# An antibody Fv against a Bacillaceae FIMAH domain

The starting design is an antibody Fv whose heavy chain (HC) and light chain (LC) sit against a largely helical surface of a FIMAH domain-containing protein from Bacillaceae. Every structure and binding outcome here is computed, and none has been measured.

Target: MQSLVDKFYDKGAIENEEAFNALTIHLTSISHFEDEAARDKVVKHANGFKNLLNHYQSEEWITEEAYDSLMLQANLLIEKWQS

Starting design: VH: QVQLVQSGAEVKKPGASVKVSCKASGYTFTKHLISWVRQAPGQGLEWMGVINKRDSTDYAQKLQGRVTMTTDTSTSTAYMELRSLRSDDTAVYYCARLKIQDGGVWGQGTTVTVSS VL: DIQMTQSPSSLSASVGDRVTITCRASEDVLSDLSWYQQKPGKAPKLLIYAASNLATGVPSRFSGSGSGTDFTLTISSLQPEDFATYYCQQMFYGETFGQGTKLEIK

This is the structural model for those sequences.
Amino acid sequence: MQSLVDKFYDKGAIENEEAFNALTIHLTSISHFEDEAARDKVVKHANGFKNLLNHYQSEEWITEEAYDSLMLQANLLIEKWQS
Amino acid sequence: QVQLVQSGAEVKKPGASVKVSCKASGYTFTKHLISWVRQAPGQGLEWMGVINKRDSTDYAQKLQGRVTMTTDTSTSTAYMELRSLRSDDTAVYYCARLKIQDGGVWGQGTTVTVSS
Amino acid sequence: DIQMTQSPSSLSASVGDRVTITCRASEDVLSDLSWYQQKPGKAPKLLIYAASNLATGVPSRFSGSGSGTDFTLTISSLQPEDFATYYCQQMFYGETFGQGTKLEIK
Repeated sequence: MQSLVDKFYDKGAIENEEAFNALTIHLTSISHFEDEAARDKVVKHANGFKNLLNHYQSEEWITEEAYDSLMLQANLLIEKWQS
Repeated sequence: QVQLVQSGAEVKKPGASVKVSCKASGYTFTKHLISWVRQAPGQGLEWMGVINKRDSTDYAQKLQGRVTMTTDTSTSTAYMELRSLRSDDTAVYYCARLKIQDGGVWGQGTTVTVSS
Repeated sequence: DIQMTQSPSSLSASVGDRVTITCRASEDVLSDLSWYQQKPGKAPKLLIYAASNLATGVPSRFSGSGSGTDFTLTISSLQPEDFATYYCQQMFYGETFGQGTKLEIK
């Protein structure tokens, strides 16, 4: 997921450094809890990431392509750790 | 120039429902993330929920099951309905299009009074 | 839902004072925290977003710091127009507010 955020930022689909940094911080937190196998924390932080995507979409700080792609990955992650 | 204009004050009895409207004015409404916040007399701000551009909603746990948020793009209007009203639902209800860097646009507030 | 607890609930200060207000989250909210100012009869005004970023048009005497669960709003030299109620709001999961801090003239 971090590689997608990097790619979208590099091609301008994530339009500013503040959005990129915030998304990166969220993904770093998710990765930390994945490494600990902390199911509840992974799901909660993935939902936090989705909330951030909703705000950035509303502000047009990310493109619809970036929103749809990252939202799909976040939902797949939640499904993986809830099951 | 850009405003969110809310419906007028309402007086309700316990057990009733209220539906507050929030109409965009001064621009063509594109569907945005809309937050709803209330403030009881003399109290702090209480987040009620949010509806995103794709009509996905997230509600405060306290209100889950009693609140419904919707949008109507054809009329540039967002709605918040609160059911099974209680006296502690007496508050000013705000809609807001929050913007990250400047706080966005807030409606003028709608006073809802719940009394027997 | 994530609970936000502000300290103090009220504060008296004089023009020119340095003021700090704290906000504690019941769980980690990363840096997803905003600070608002509200004056009576008016909608809240954003001061700080993402814990430390100054909102558009807000004077530089306002600053924010912190991450995780502990956050601070600082006013470096209090002005007459700064007497208001201040709220933190976490933007991580839900969007819950602190209970507010009323800042009054001494």

Numbering runs sequentially along each chain. Antibody residues carry HC or LC, and all other residues belong to the target.

The HC covers the stretch from N54 to D68, with HC K53 and HC R54 forming salt bridges to its acidic end. The LC lies across H26 and the helical segment from K44 to N51. Both chains meet at H55.

## CDR-H3 and the neighboring LC framework

The first design makes HC I100→F, where the isoleucine in CDR-H3 rests against target H55, E59 and W61. Predicted affinity is higher, and this becomes the best design so far. The phenylalanine keeps those neighbors, reaches Y56 and forms a backbone hydrogen bond to E59, while HC N52 gains a hydrogen bond to Y67. A broad ring probably suits this aromatic patch better than a branched aliphatic group.

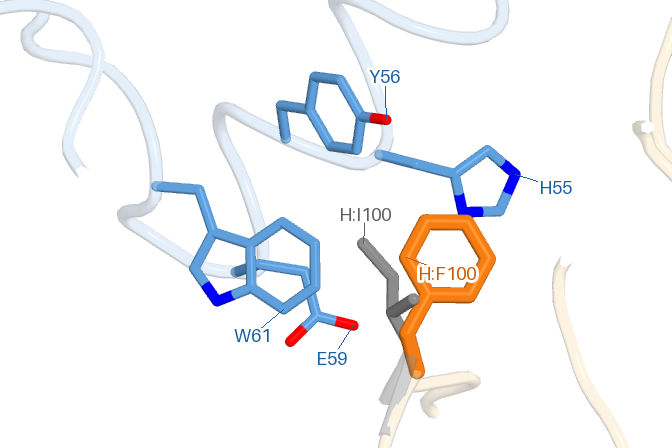
HC I100→F beside H55, Y56, E59 and W61, with the old side chain gray, the new one orange and target residues blue. These views use one predicted model apiece and draw its polar contacts as dashes; the discussion ignores those that don't recur across predictions.

With HC F100 in place, LC Y49→M changes a framework tyrosine that lies against E18 and hydrogen-bonds to it. The modelled interaction gets much weaker. Methionine touches W61 instead of E18, and HC F100 loses contact with H55. The missing hydrogen-bond donor is a likely cause.

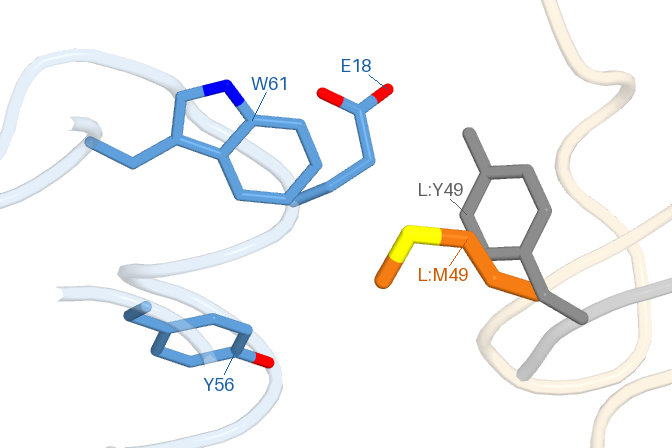
LC Y49→M with target E18, Y56 and W61.

HC K99→V replaces a CDR-H3 lysine lying alongside E59. By the model, this design is far less likely to bind. Valine still touches E59, but the hydrogen bonds from HC N52 to Y67 and from LC Y49 to E18 disappear. Lysine's positive charge may matter beside the glutamate, or the branched valine may disturb the loop.

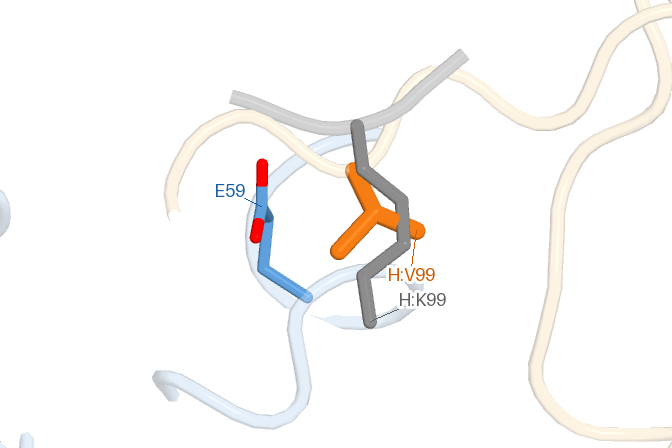
HC K99→V next to target E59.

HC Q101→N shortens a glutamine that contacts W61. Predicted affinity is lower. Asparagine keeps that contact, while HC N52 loses its bond to Y67 and LC Y93 loses contact with K44. The local contacts do not explain the drop.

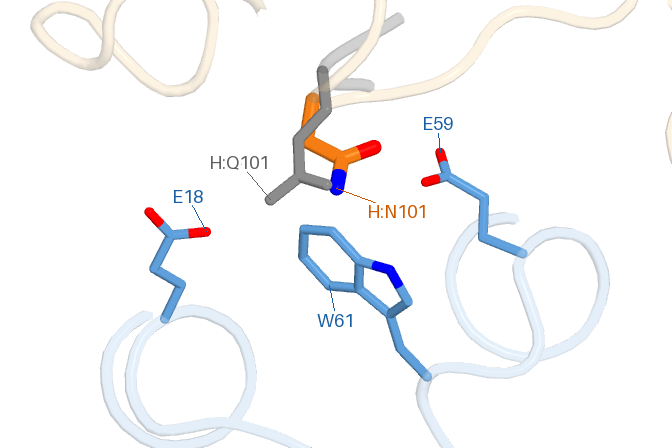
HC Q101→N with target E18, E59 and W61.

## The LC loops and CDR-H3, from H26 to E59

In CDR-L3, LC F92→L replaces a ring nestled among H26, K44, H45 and G48. The substitution is predicted to stabilize the complex and joins HC F100 in the best design so far. Leucine gives up H26, but its backbone now hydrogen-bonds to N47 and to the backbone of G48. Elsewhere some contacts are lost, while LC E27 gains a salt bridge to K41, HC L98 meets H55 and the HC Q101 backbone bonds to E59. The smaller side chain probably lets the loop settle closer to the helix.

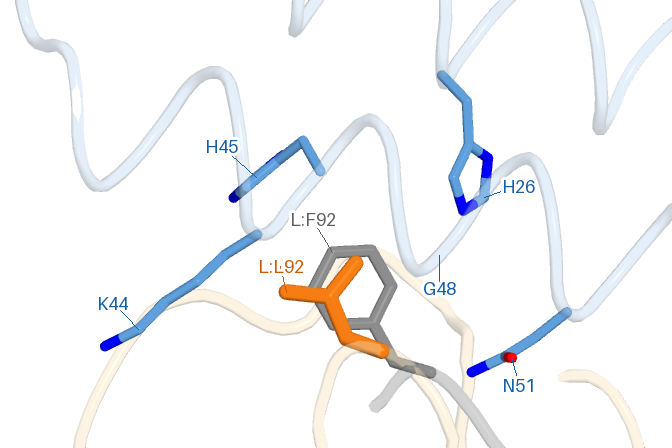
LC F92→L among target H26, K44, H45, G48 and N51.

HC Q101→H/LC D32→H changes both the glutamine whose backbone bonds to E59 and a CDR-L1 aspartate that hydrogen-bonds to H26. The design is much less likely to bind, by the model, and no reliable pose emerges. Histidine may be a poor replacement for the carboxylate facing H26, but the two effects cannot be separated.

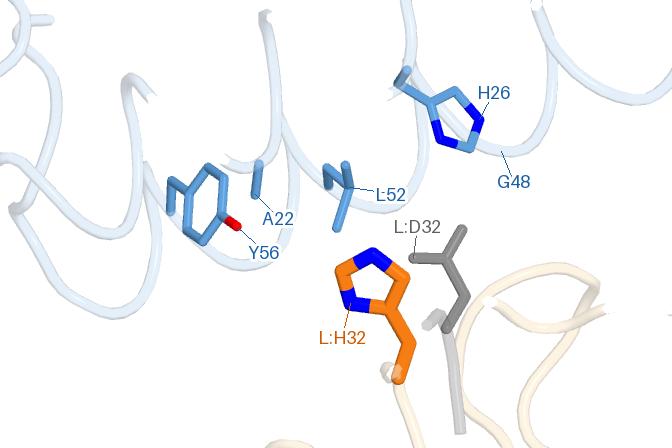
LC D32→H with target A22, H26, G48, L52 and Y56.

LC L30→Q puts an amide in place of a leucine touching H26, S29 and H45. Predicted affinity falls sharply. Glutamine hydrogen-bonds to S29 and H45, yet contact with H26 is lost, as is the salt bridge from LC E27 to K41. The new bonds probably fail to repay the cost of stripping water from an amide and losing the leucine's nonpolar fit.

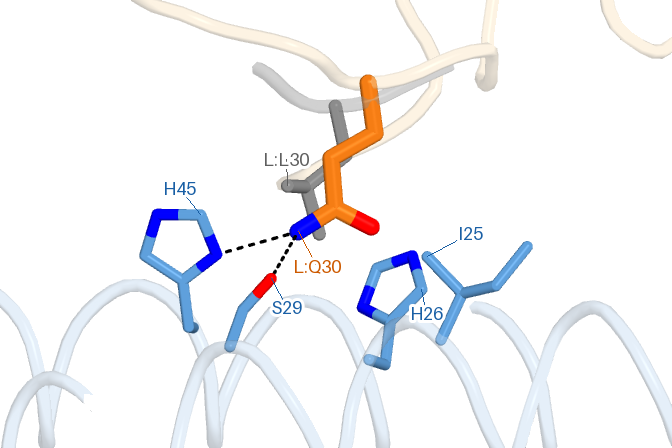
LC L30→Q beside target I25, H26, S29 and H45.

## Around H55 and E18

HC L98→N alters a residue that leans on H55 and bonds to S58 through its backbone. The modelled interaction is about as strong as before, and the leucine stays. Asparagine preserves the backbone bond but loses H55, which suggests that this side-chain contact contributes little.

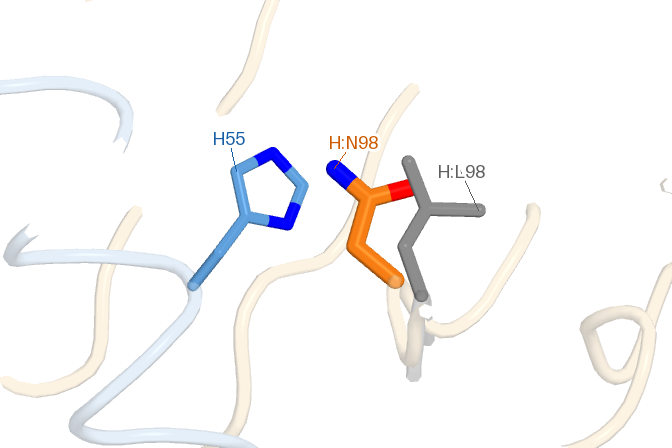
HC L98→N near target H55.

LC M91→I changes another neighbor of H55, a methionine whose backbone hydrogen-bonds to N51. This is predicted to destabilize the complex. Again the backbone bond survives and the H55 contact goes. Here the contact seems to matter, perhaps because flexible methionine fits against the ring where branched isoleucine cannot.

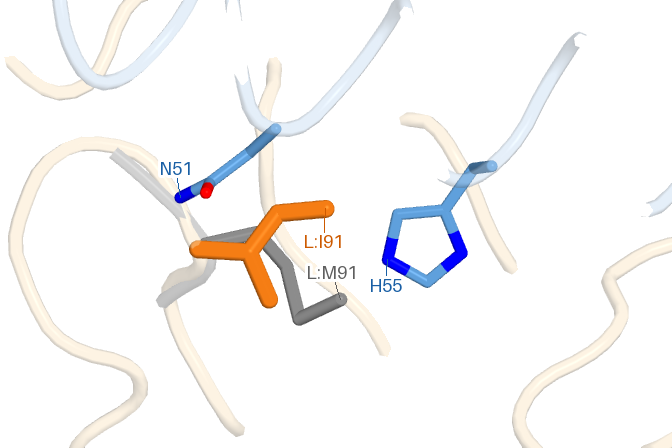
LC M91→I with target N51 and H55.

LC Y49→H revisits the framework tyrosine, which now touches W61 as well as bonding to and resting against E18. Predicted affinity is essentially unchanged, and tyrosine is retained. Histidine loses the packing contacts but keeps the hydrogen bond to E18. Set beside the methionine result, this suggests that a polar ring able to bond to E18 is what counts.

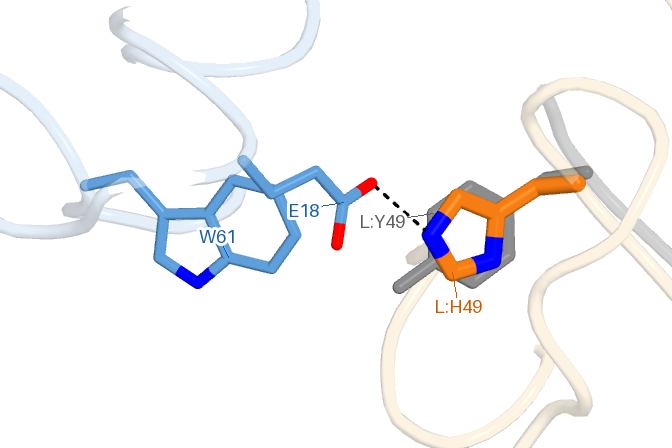
LC Y49→H with target E18 and W61.

## The charged flanks and CDR-L3

LC E27→R reverses the charge of a glutamate that forms salt bridges with K41 and K44, though it also sits near the acidic D40. The model makes binding far less likely and cannot place the antibody with confidence. Repulsion from the lysines probably outweighs any attraction to D40.

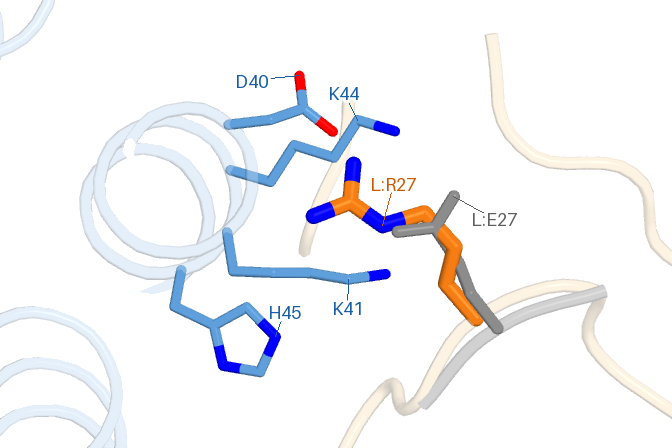
LC E27→R, laid onto the earlier design's pose, with target D40, K41, K44 and H45.

HC N52→S/LC D32→S shortens the CDR-H2 asparagine that hydrogen-bonds to N54 and Y67, along with the aspartate bonded to H26. Predicted affinity is much lower, with no dependable pose to inspect. Serine may be too short to make these bonds, though either substitution could be responsible.

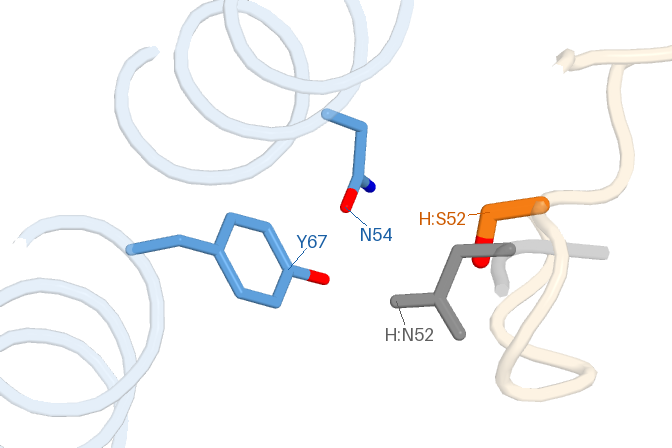
HC N52→S with target N54 and Y67.

LC L92→W enlarges the leucine that sits against K44, H45 and G48 and bonds to the helix through its backbone. It is predicted to destabilize the complex severely, and the pose becomes uncertain. Leucine outranks both phenylalanine and tryptophan here, so space near G48 is probably limited.

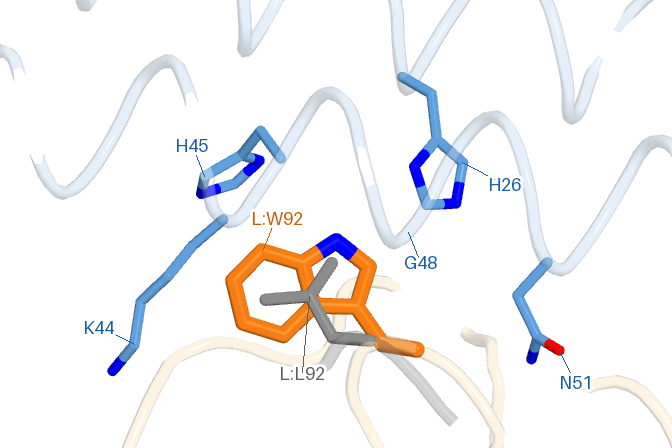
LC L92→W among target H26, K44, H45, G48 and N51.

## Both chains along the N51 to E59 stretch

HC Q101→S/LC E95→Y replaces the glutamine with its backbone bond to E59 and a glutamate that now only grazes N51. The modelled interaction gets stronger, and both substitutions enter the best design so far. Serine keeps the backbone bond and adds a side-chain bond to E59. Tyrosine lies against N51 and H55 and hydrogen-bonds to H55, while LC M91 gains side-chain contact with N51 and HC F100 loses W61. Both new residues plausibly help, but neither is tested alone.

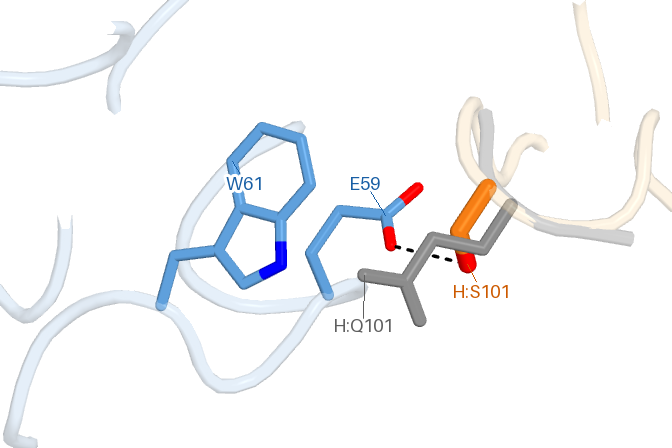
HC Q101→S with target E59 and W61.

HC L33→I/LC L30→Q changes the CDR-H1 leucine against N54 and H55, and the CDR-L1 leucine against H26, S29 and H45. Predicted affinity drops steeply. Isoleucine loses H55, as does LC M91, and HC N52 loses its bond to N54. Glutamine again bonds to S29 and H45, this time keeping H26. Since LC L30→Q was already costly alone, the effect of HC L33→I remains unclear.

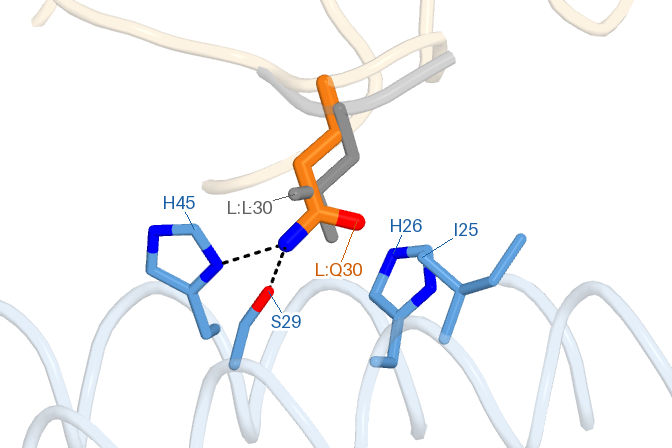
LC L30→Q with target I25, H26, S29 and H45.

## The complete interface

The best design overall carries HC I100→F/Q101→S and LC F92→L/E95→Y. By the model, it is far more likely to bind than the starting design, and its interface is predicted with confidence.

Final design: VH: QVQLVQSGAEVKKPGASVKVSCKASGYTFTKHLISWVRQAPGQGLEWMGVINKRDSTDYAQKLQGRVTMTTDTSTSTAYMELRSLRSDDTAVYYCARLKFSDGGVWGQGTTVTVSS VL: DIQMTQSPSSLSASVGDRVTITCRASEDVLSDLSWYQQKPGKAPKLLIYAASNLATGVPSRFSGSGSGTDFTLTISSLQPEDFATYYCQQMLYGYTFGQGTKLEIK

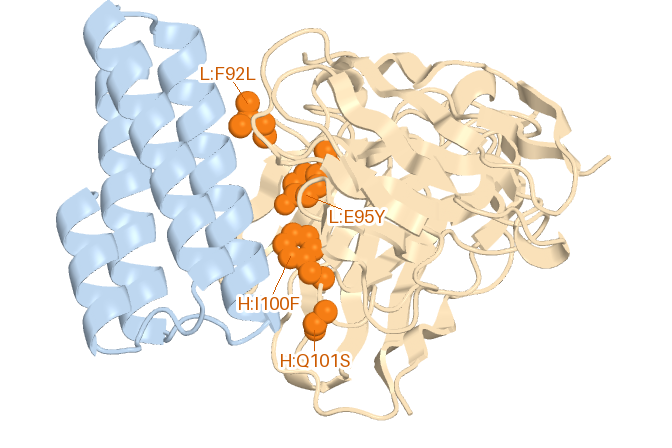
The whole final complex, with the target pale blue, the antibody pale orange and side chains that differ from the start as orange spheres.

## What this target wants from a binder

Around target H55, the predictions favor an aromatic ring at HC 100 and methionine at LC 91. Tyrosine at LC 95 is favored in combination with serine at HC 101, which bonds to E59. Against H26 and the K44 to G48 segment, they favor leucines at LC 30 and LC 92.

At the edges, they favor an acid at LC 27 facing K41 and K44, lysine at HC 99 beside E59, and tyrosine or histidine at LC 49 for E18. HC N52 and LC D32 look worth keeping, although they were changed only in pairs. The salt bridges from HC K53 and HC R54 to the E64 and D68 patch persist but are untested, while HC 98 tolerates asparagine.

The predictions argue against a large ring at LC 92, positive charge at LC 27, glutamine at LC 30, methionine at LC 49, asparagine at HC 101, and beta-branched replacements at HC 99 or LC 91.